The target is thymidine kinase: MADPSYAPNYDTPEKLPHKSSRGKKGEIQVIYGPMFSGKSTELLRRIRRYRVRNDSCILLKTKDNRYANDEDKVVTHDLFNFLDAFSCDSLYESDVVSDTHDVIGIDEGQFFPDIIPFVEDMANRGKIVIVACLDSDFRREPFGTICQLIAKAERVTKLCSICHYCKGDAAFTARLSSEQAVKVIGGADKYKPVCRTCFFSHGHVV

The starting design is a 71-residue minibinder: QSYQEMLFDIFMKKYKKFQKTKDKKKKKRYKEIMRILYDEFDSLYGHEGASEESKEIRKEMKRLVKEAKSQ

Folding the sequences together gives this model.
């Protein structure tokens, strides 16, 4: 069943990658949380630090911008001028260009069906892979393969936003419309960050 | 489009590139990616309870990985 050539040759993760006689240590970092929690900003902040250390960095992003929030667009625009970027529908479209970089940032990781095999492959090749992604959908169910992604990561960070109602820390994304249809076009402000209490007390999720 | 169909589509795109390229290094890399994608699919859908569709996709991916390996 499993090919012996796929047997793990993983190095044990460390706090910071250390140099070895055979190259760099790879790792997977995951930044997750609700919409409006600053995940893209944190992704770019980490990438900037690697660039200061003379690592080459690339940002992979979805071609579909309908789901990116306005805050992330403004912040990433200012920082984007200093990064190589690659827009794709699947991460493996980037294989050749990503292989030439030391650090791979992935924004909106939940939208890539090949996220798990790609990040494992790149980390096993010695790269630092940093994924920003939603952890749950508006029903507070796991978004895509988030659980598998977290299980494979050396570093995991959950960010919070500010609750739409009570202004406390918000861990969740709520949808204000009772419509659960896929065709909610033009309703870009229908999603709000909410805390646990406000999620339930305001009747979100039908 | 289901997650399994999206993963299979990505696999098939790499198989087509594998068939077209004359570059030995690229050909080897495409074979490697195909195997990685098959292994992920097998991990998710290679169990007794998988749908008939999943079983058929898995069989086809496995066949194509073996074909590519023989080249």

The binder's first two helices lie across a site where target residues Tyr92, Pro113, Ile116 and Pro117 offer nonpolar surface, bordered by the charged Asp95, Asp114, Asp121 and Arg125. All structures and binding effects here are computed estimates that only experiments could confirm.

## Round 1: Lys69Ile

Binder Lys69, in helix 3, makes no steady contact with the target. Does isoleucine there matter?

The mutation is predicted to be tolerated, with no gain. Ile69 also stays out of the interface, and the starting design remains the running best.

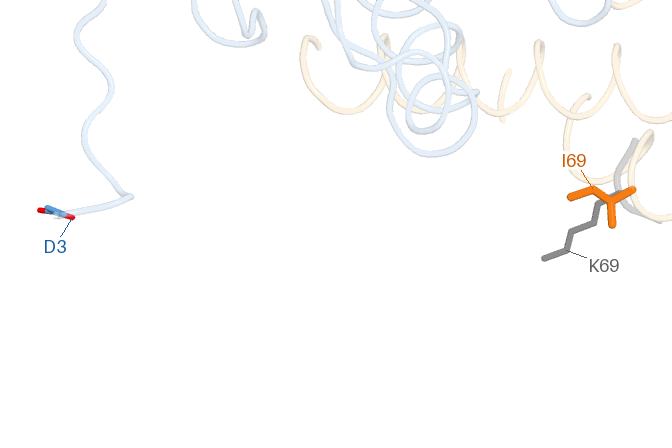
Lys69Ile with target Asp3, showing the old side chain in gray, the new in orange and the target residue in blue. In every panel, a dashed line is a polar contact in that particular model; some don't hold up in repeat predictions, and the text doesn't count them.

## Round 2: Glu32Val

Binder Glu32, in helix 2, sits near the similarly negative target Asp121. What if valine removes its charge?

This is expected to hurt badly, and the model cannot place the binder reliably. Valine's poor fit in helices may outweigh any relief from repulsion.

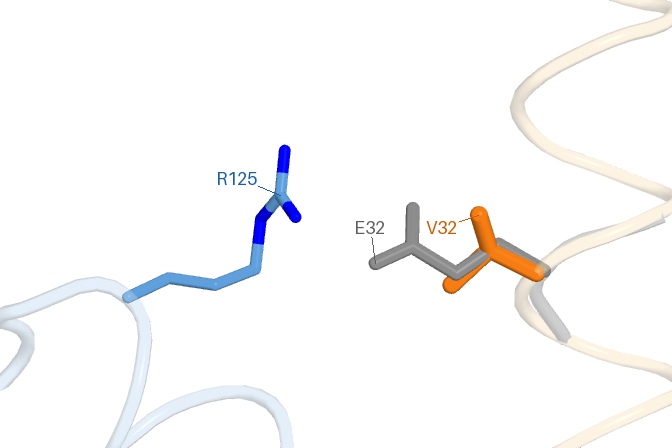
Glu32Val, overlaid on the earlier pose, with target Arg125.

## Round 3: Lys14Met

In helix 1, binder Lys14 rests against target Tyr92 and hydrogen-bonds to its backbone. How does methionine compare?

The variant is expected to be a stronger binder and becomes the running best. Met14 loses the hydrogen bond but stays against Tyr92, whose ring may prefer an uncharged, greasy neighbor.

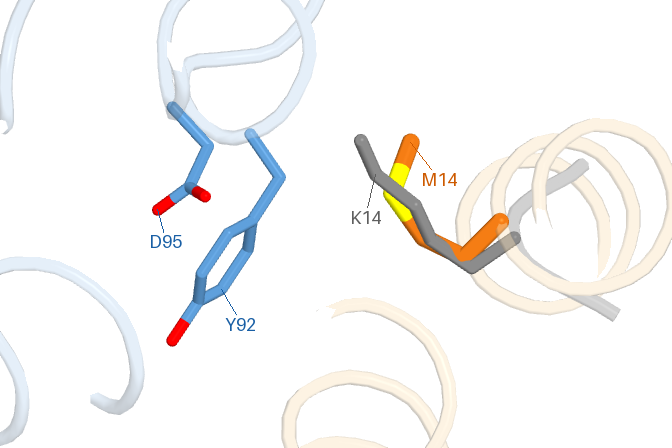
Lys14Met with target Tyr92 and Asp95.

## Round 4: Glu32Val and Ile36Val

Binder Glu32 now grazes target Arg125, while Ile36, a turn along, covers target Pro117 and Asp121. What do two valines do?

They make the design far less likely to bind, by the model. No dependable pose emerges, perhaps because the valines weaken the helix and reach less far.

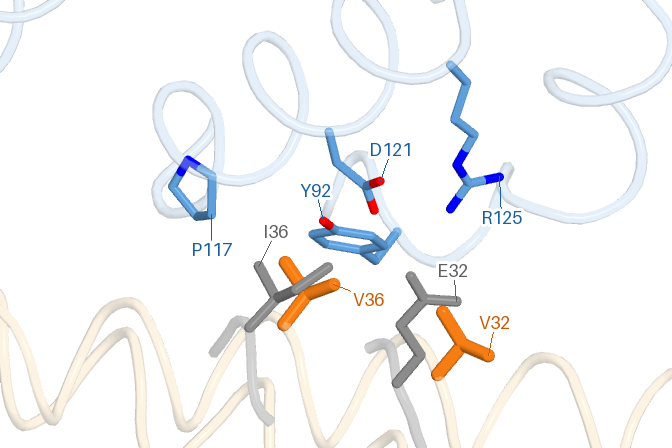
Glu32Val and Ile36Val with target Pro117, Asp121 and Arg125.

## Round 5: Tyr3Lys and Arg29Lys

Binder Tyr3 lies on target Pro113 and hydrogen-bonds to its backbone. Binder Arg29, in helix 2, forms salt bridges with target Asp95 and Asp121, beside Arg125. Can lysines stand in?

The pair is predicted to be very damaging. Lys3 only brushes the target, and Lys29 trades both bridges for one with target Asp99. Lysine may be unable to span two carboxylates as arginine does, though either mutation could be responsible.

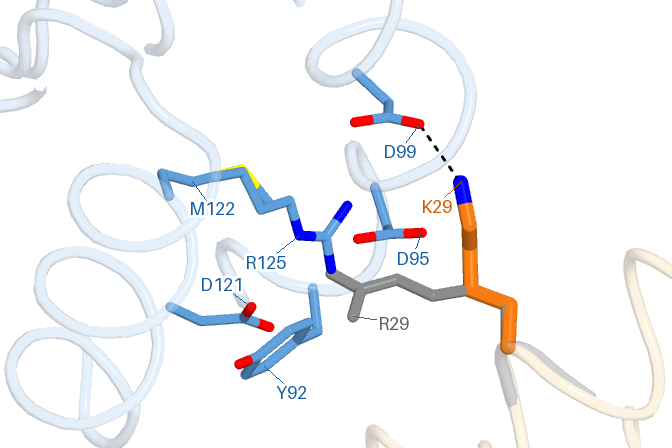
Arg29Lys with target Asp95, Asp99, Asp121 and Arg125.

## Round 6: Tyr3Phe and Ser70Ala

Phenylalanine removes the hydroxyl of binder Tyr3, beside target Pro113. Alanine replaces Ser70, which has no steady target contact from helix 3. What is the net effect?

Together they are expected to help, and both are carried forward. Phe3 loses the hydrogen bond but touches target Pro113 and Thr145, while Ala70 remains outside the interface. Nonpolar contact or a steadier helix could explain the gain.

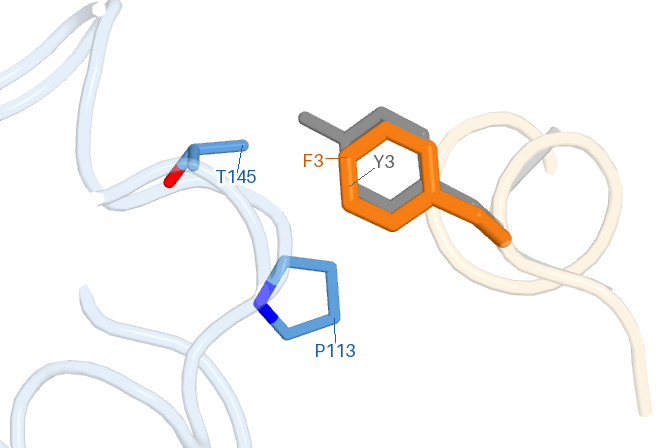
Tyr3Phe with target Pro113 and Thr145.

## Round 7: Arg29His

Binder Arg29 still bridges target Asp95 and Asp121. Can histidine take its place?

This variant is expected to be a much weaker binder, with no reliable placement. Shorter and mostly neutral, histidine probably cannot maintain those salt bridges.

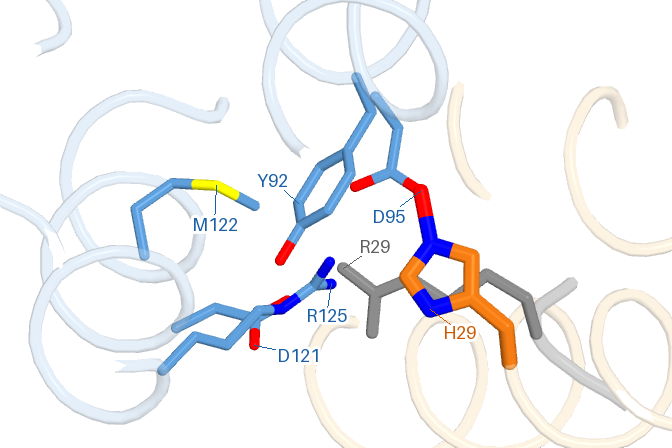
Arg29His with target Asp95, Asp121 and Arg125.

## Round 8: Ile10Asn and Ile33Tyr

Binder Ile10 nestles against target Ser90, Pro113 and Asp114, and binder Ile33 against Tyr92 and Asp95. How do an amide and an aromatic ring fare?

They are expected to hurt greatly, leaving the pose uncertain. Asparagine may sacrifice nonpolar contact and tyrosine may crowd the interface, but their effects cannot be separated.

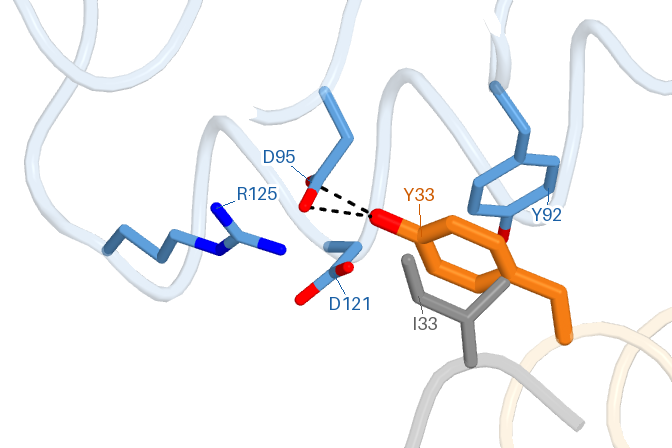
Ile33Tyr with target Tyr92 and Asp95.

## Round 9: Leu37Pro and Glu40Asp

In helix 2, binder Leu37 touches target Tyr92, and binder Glu40 lies along Ile116 and Pro117. What follows from proline and a shorter acid?

By the model, binding becomes far less likely, and no clear pose remains. Proline, which breaks helices, is a natural suspect, although aspartate's shorter reach may contribute.

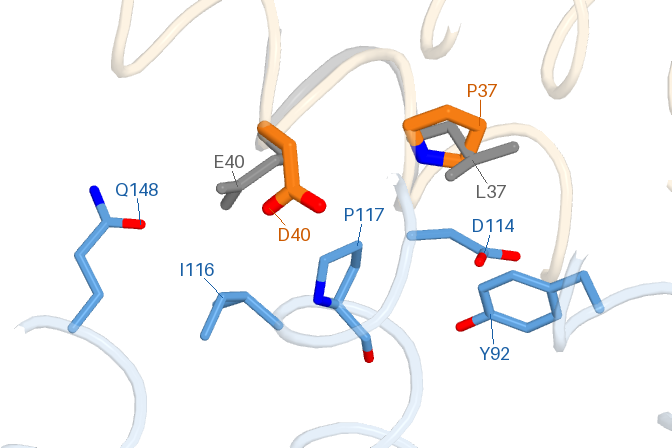
Leu37Pro and Glu40Asp, overlaid on the earlier pose, with target Tyr92, Ile116 and Pro117.

## Round 10: Glu40Met

Binder Glu40 carries a charge beside nonpolar target Ile116 and Pro117. Does methionine suit that spot?

It is predicted to be highly damaging. The binder adopts a different pose, with Met40 against target Tyr32 and Ile146. A flexible hydrophobic side chain may favor a competing arrangement.

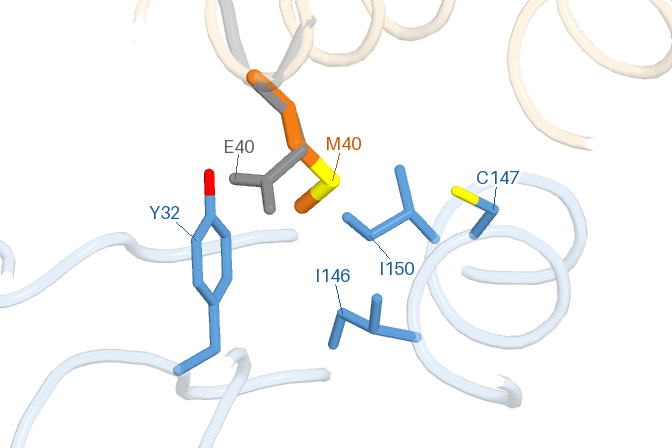
Glu40Met, with the old binder overlaid on the variant's pose, beside target Tyr32 and Ile146.

## Round 11: Phe3Glu

Binder Phe3 leans on target Pro113 and Thr145. What if an acid replaces the ring?

The swap is predicted to be tolerated, but without benefit, so Phe3 stays. Glu3 makes no steady contact, while binder Leu7 gains one with target Asp114. The ring appears dispensable.

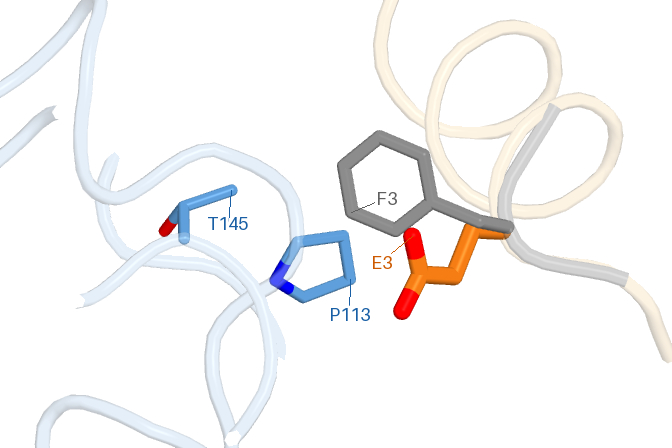
Phe3Glu with target Pro113 and Thr145.

## Round 12: Glu32Met

Binder Glu32 only skims target Arg125. Will helix-friendly methionine serve there?

The mutation is expected to hurt, though less severely than valine did earlier. Met32 finds no steady contact. Both replacements remove a negative charge, suggesting that it is useful near Arg125.

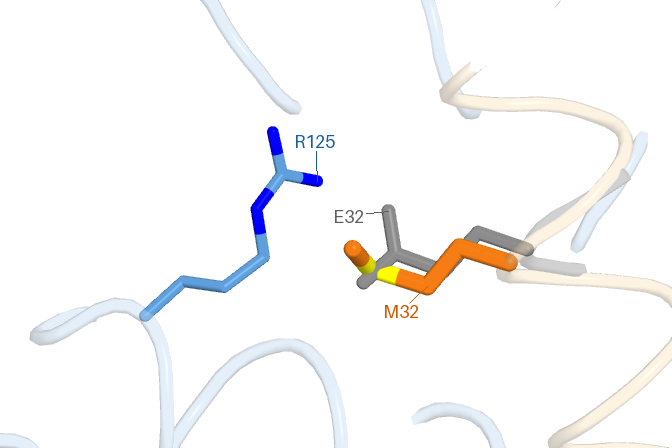
Glu32Met with target Arg125.

## Round 13: Ile33Gln and Leu37His

Binder Ile33 and Leu37 both meet target Tyr92, and Ile33 also touches Asp95. How do polar side chains perform here?

The design is expected to bind far more weakly, and its placement is unresolved. The pair probably strips Tyr92 of its nonpolar cover.

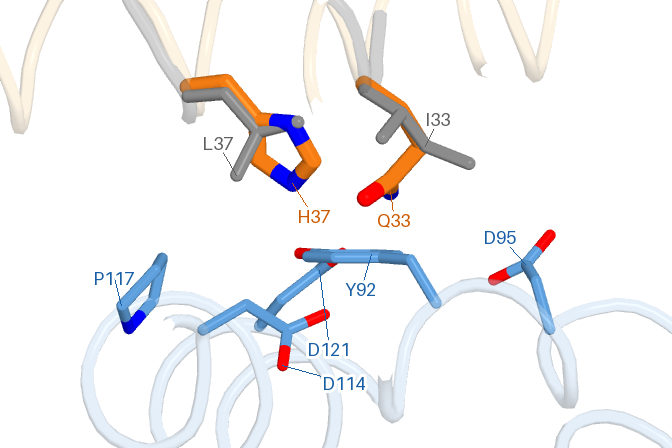
Ile33Gln and Leu37His, overlaid on the earlier pose, with target Tyr92, Asp95 and Pro117.

## Round 14: Ile36Tyr and Glu40Tyr

Binder Ile36 contacts target Pro117 and Asp121, and binder Glu40 contacts Ile116 and Pro117. What happens with tyrosine at both?

The pair is predicted to be advantageous and joins the running best. Tyr36 lies against target Glu120 and Asp121 and hydrogen-bonds to Asn124. Tyr40 covers target Ile116 and Pro117, and both touches and hydrogen-bonds to Gln148. Binder Glu32 also gains a salt bridge with target Arg125. Rings with polar tips plausibly suit a nonpolar patch edged by amides, though neither tyrosine is tested alone.

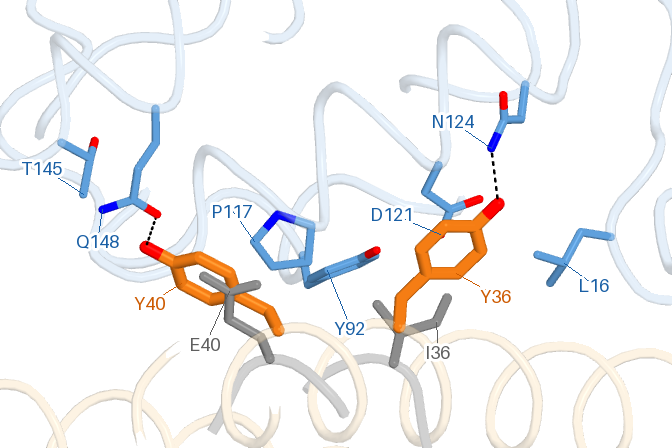
Ile36Tyr and Glu40Tyr with target Pro117, Asp121, Asn124 and Gln148.

## Round 15: Arg29Tyr and Leu37Met

Binder Arg29 pairs with target Asp95 and Asp121, while binder Leu37 touches Tyr92 and Pro117. What do tyrosine and methionine bring?

The variant is about as likely to bind, by the model, and is not kept. Tyr29 meets target Ser98 and Arg125, and Met37 adds Asp114 to leucine's contacts. Target Asp95 gains a salt bridge from binder Lys17 and a hydrogen bond from binder Tyr30, which may offset the lost arginine.

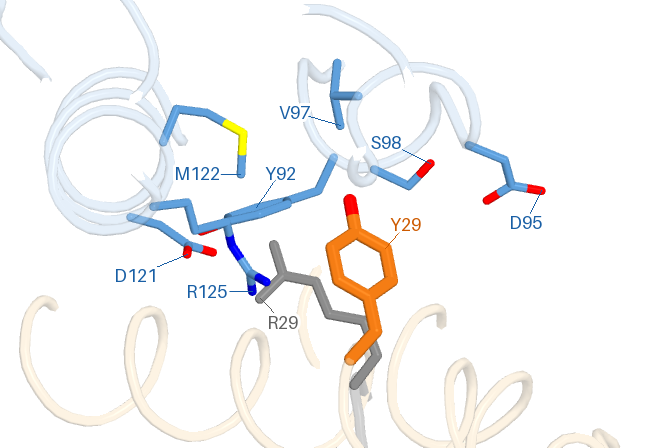
Arg29Tyr with target Asp95, Ser98, Asp121 and Arg125.

## Round 16: Arg29Trp and Ile33Asn

Binder Arg29 holds its salt bridges, next to Ile33 on target Tyr92 and Asp95. How does a large ring work alongside a small amide?

The combination is expected to hurt greatly. Trp29 spreads over target Asp95, Val96, Asp99, Met122 and Arg125, while Asn33 retains only Tyr92. Although binder Lys17 again pairs with Asp95, the new contacts may not repay the loss of arginine's bridges and isoleucine's nonpolar bulk.

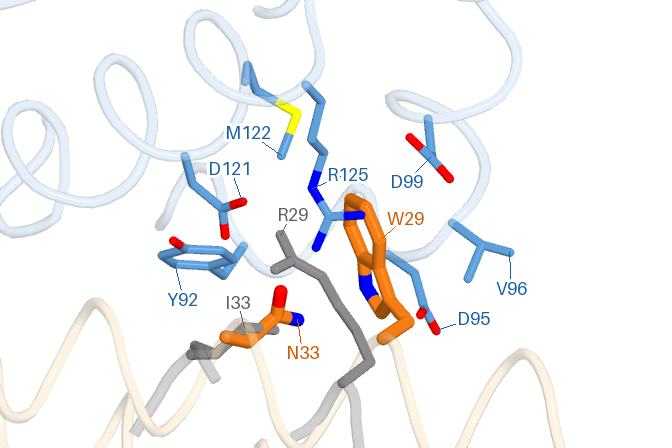
Arg29Trp and Ile33Asn with target Tyr92, Asp95, Met122 and Arg125.

## What this target wants

The overall best comes from round 14 and carries Tyr3Phe, Lys14Met, Ile36Tyr, Glu40Tyr and Ser70Ala. It has a confidently modelled interface and is expected to be a much stronger binder than the start.

Its sequence is: QSFQEMLFDIFMKMYKKFQKTKDKKKKKRYKEIMRYLYDYFDSLYGHEGASEESKEIRKEMKRLVKEAKAQ

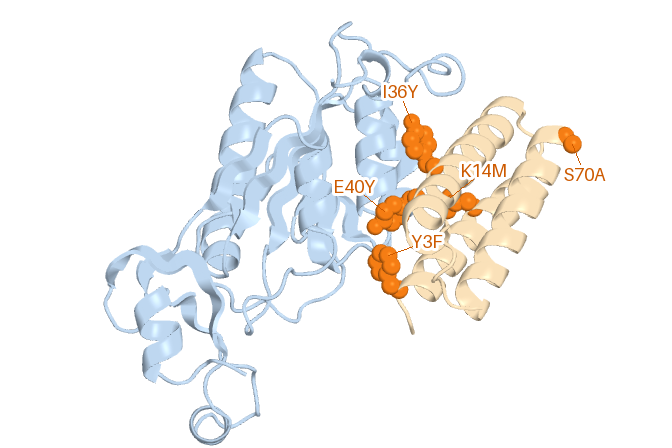
The final complex, with the target pale blue, the binder pale orange and the changed side chains as orange spheres.

The predictions favor a nonpolar core, with binder Met14, Ile33 and Leu37 around target Tyr92, and binder Met6, Leu7 and Ile10 over Pro113. Beside it, they favor tyrosines together at 36 and 40, reaching target Asn124 and Gln148. Complementary charges complete the interface: binder Arg29 for target Asp95 and Asp121, and binder Glu32 for target Arg125. Tyrosine at 29 is tolerated alongside Met37, and positions 3 and 69 allow some freedom.

The predictions argue against removing the charge at 32, or introducing histidine at 29 or methionine at 40. Paired mutations also suggest avoiding polar residues in the core and proline within helix 2.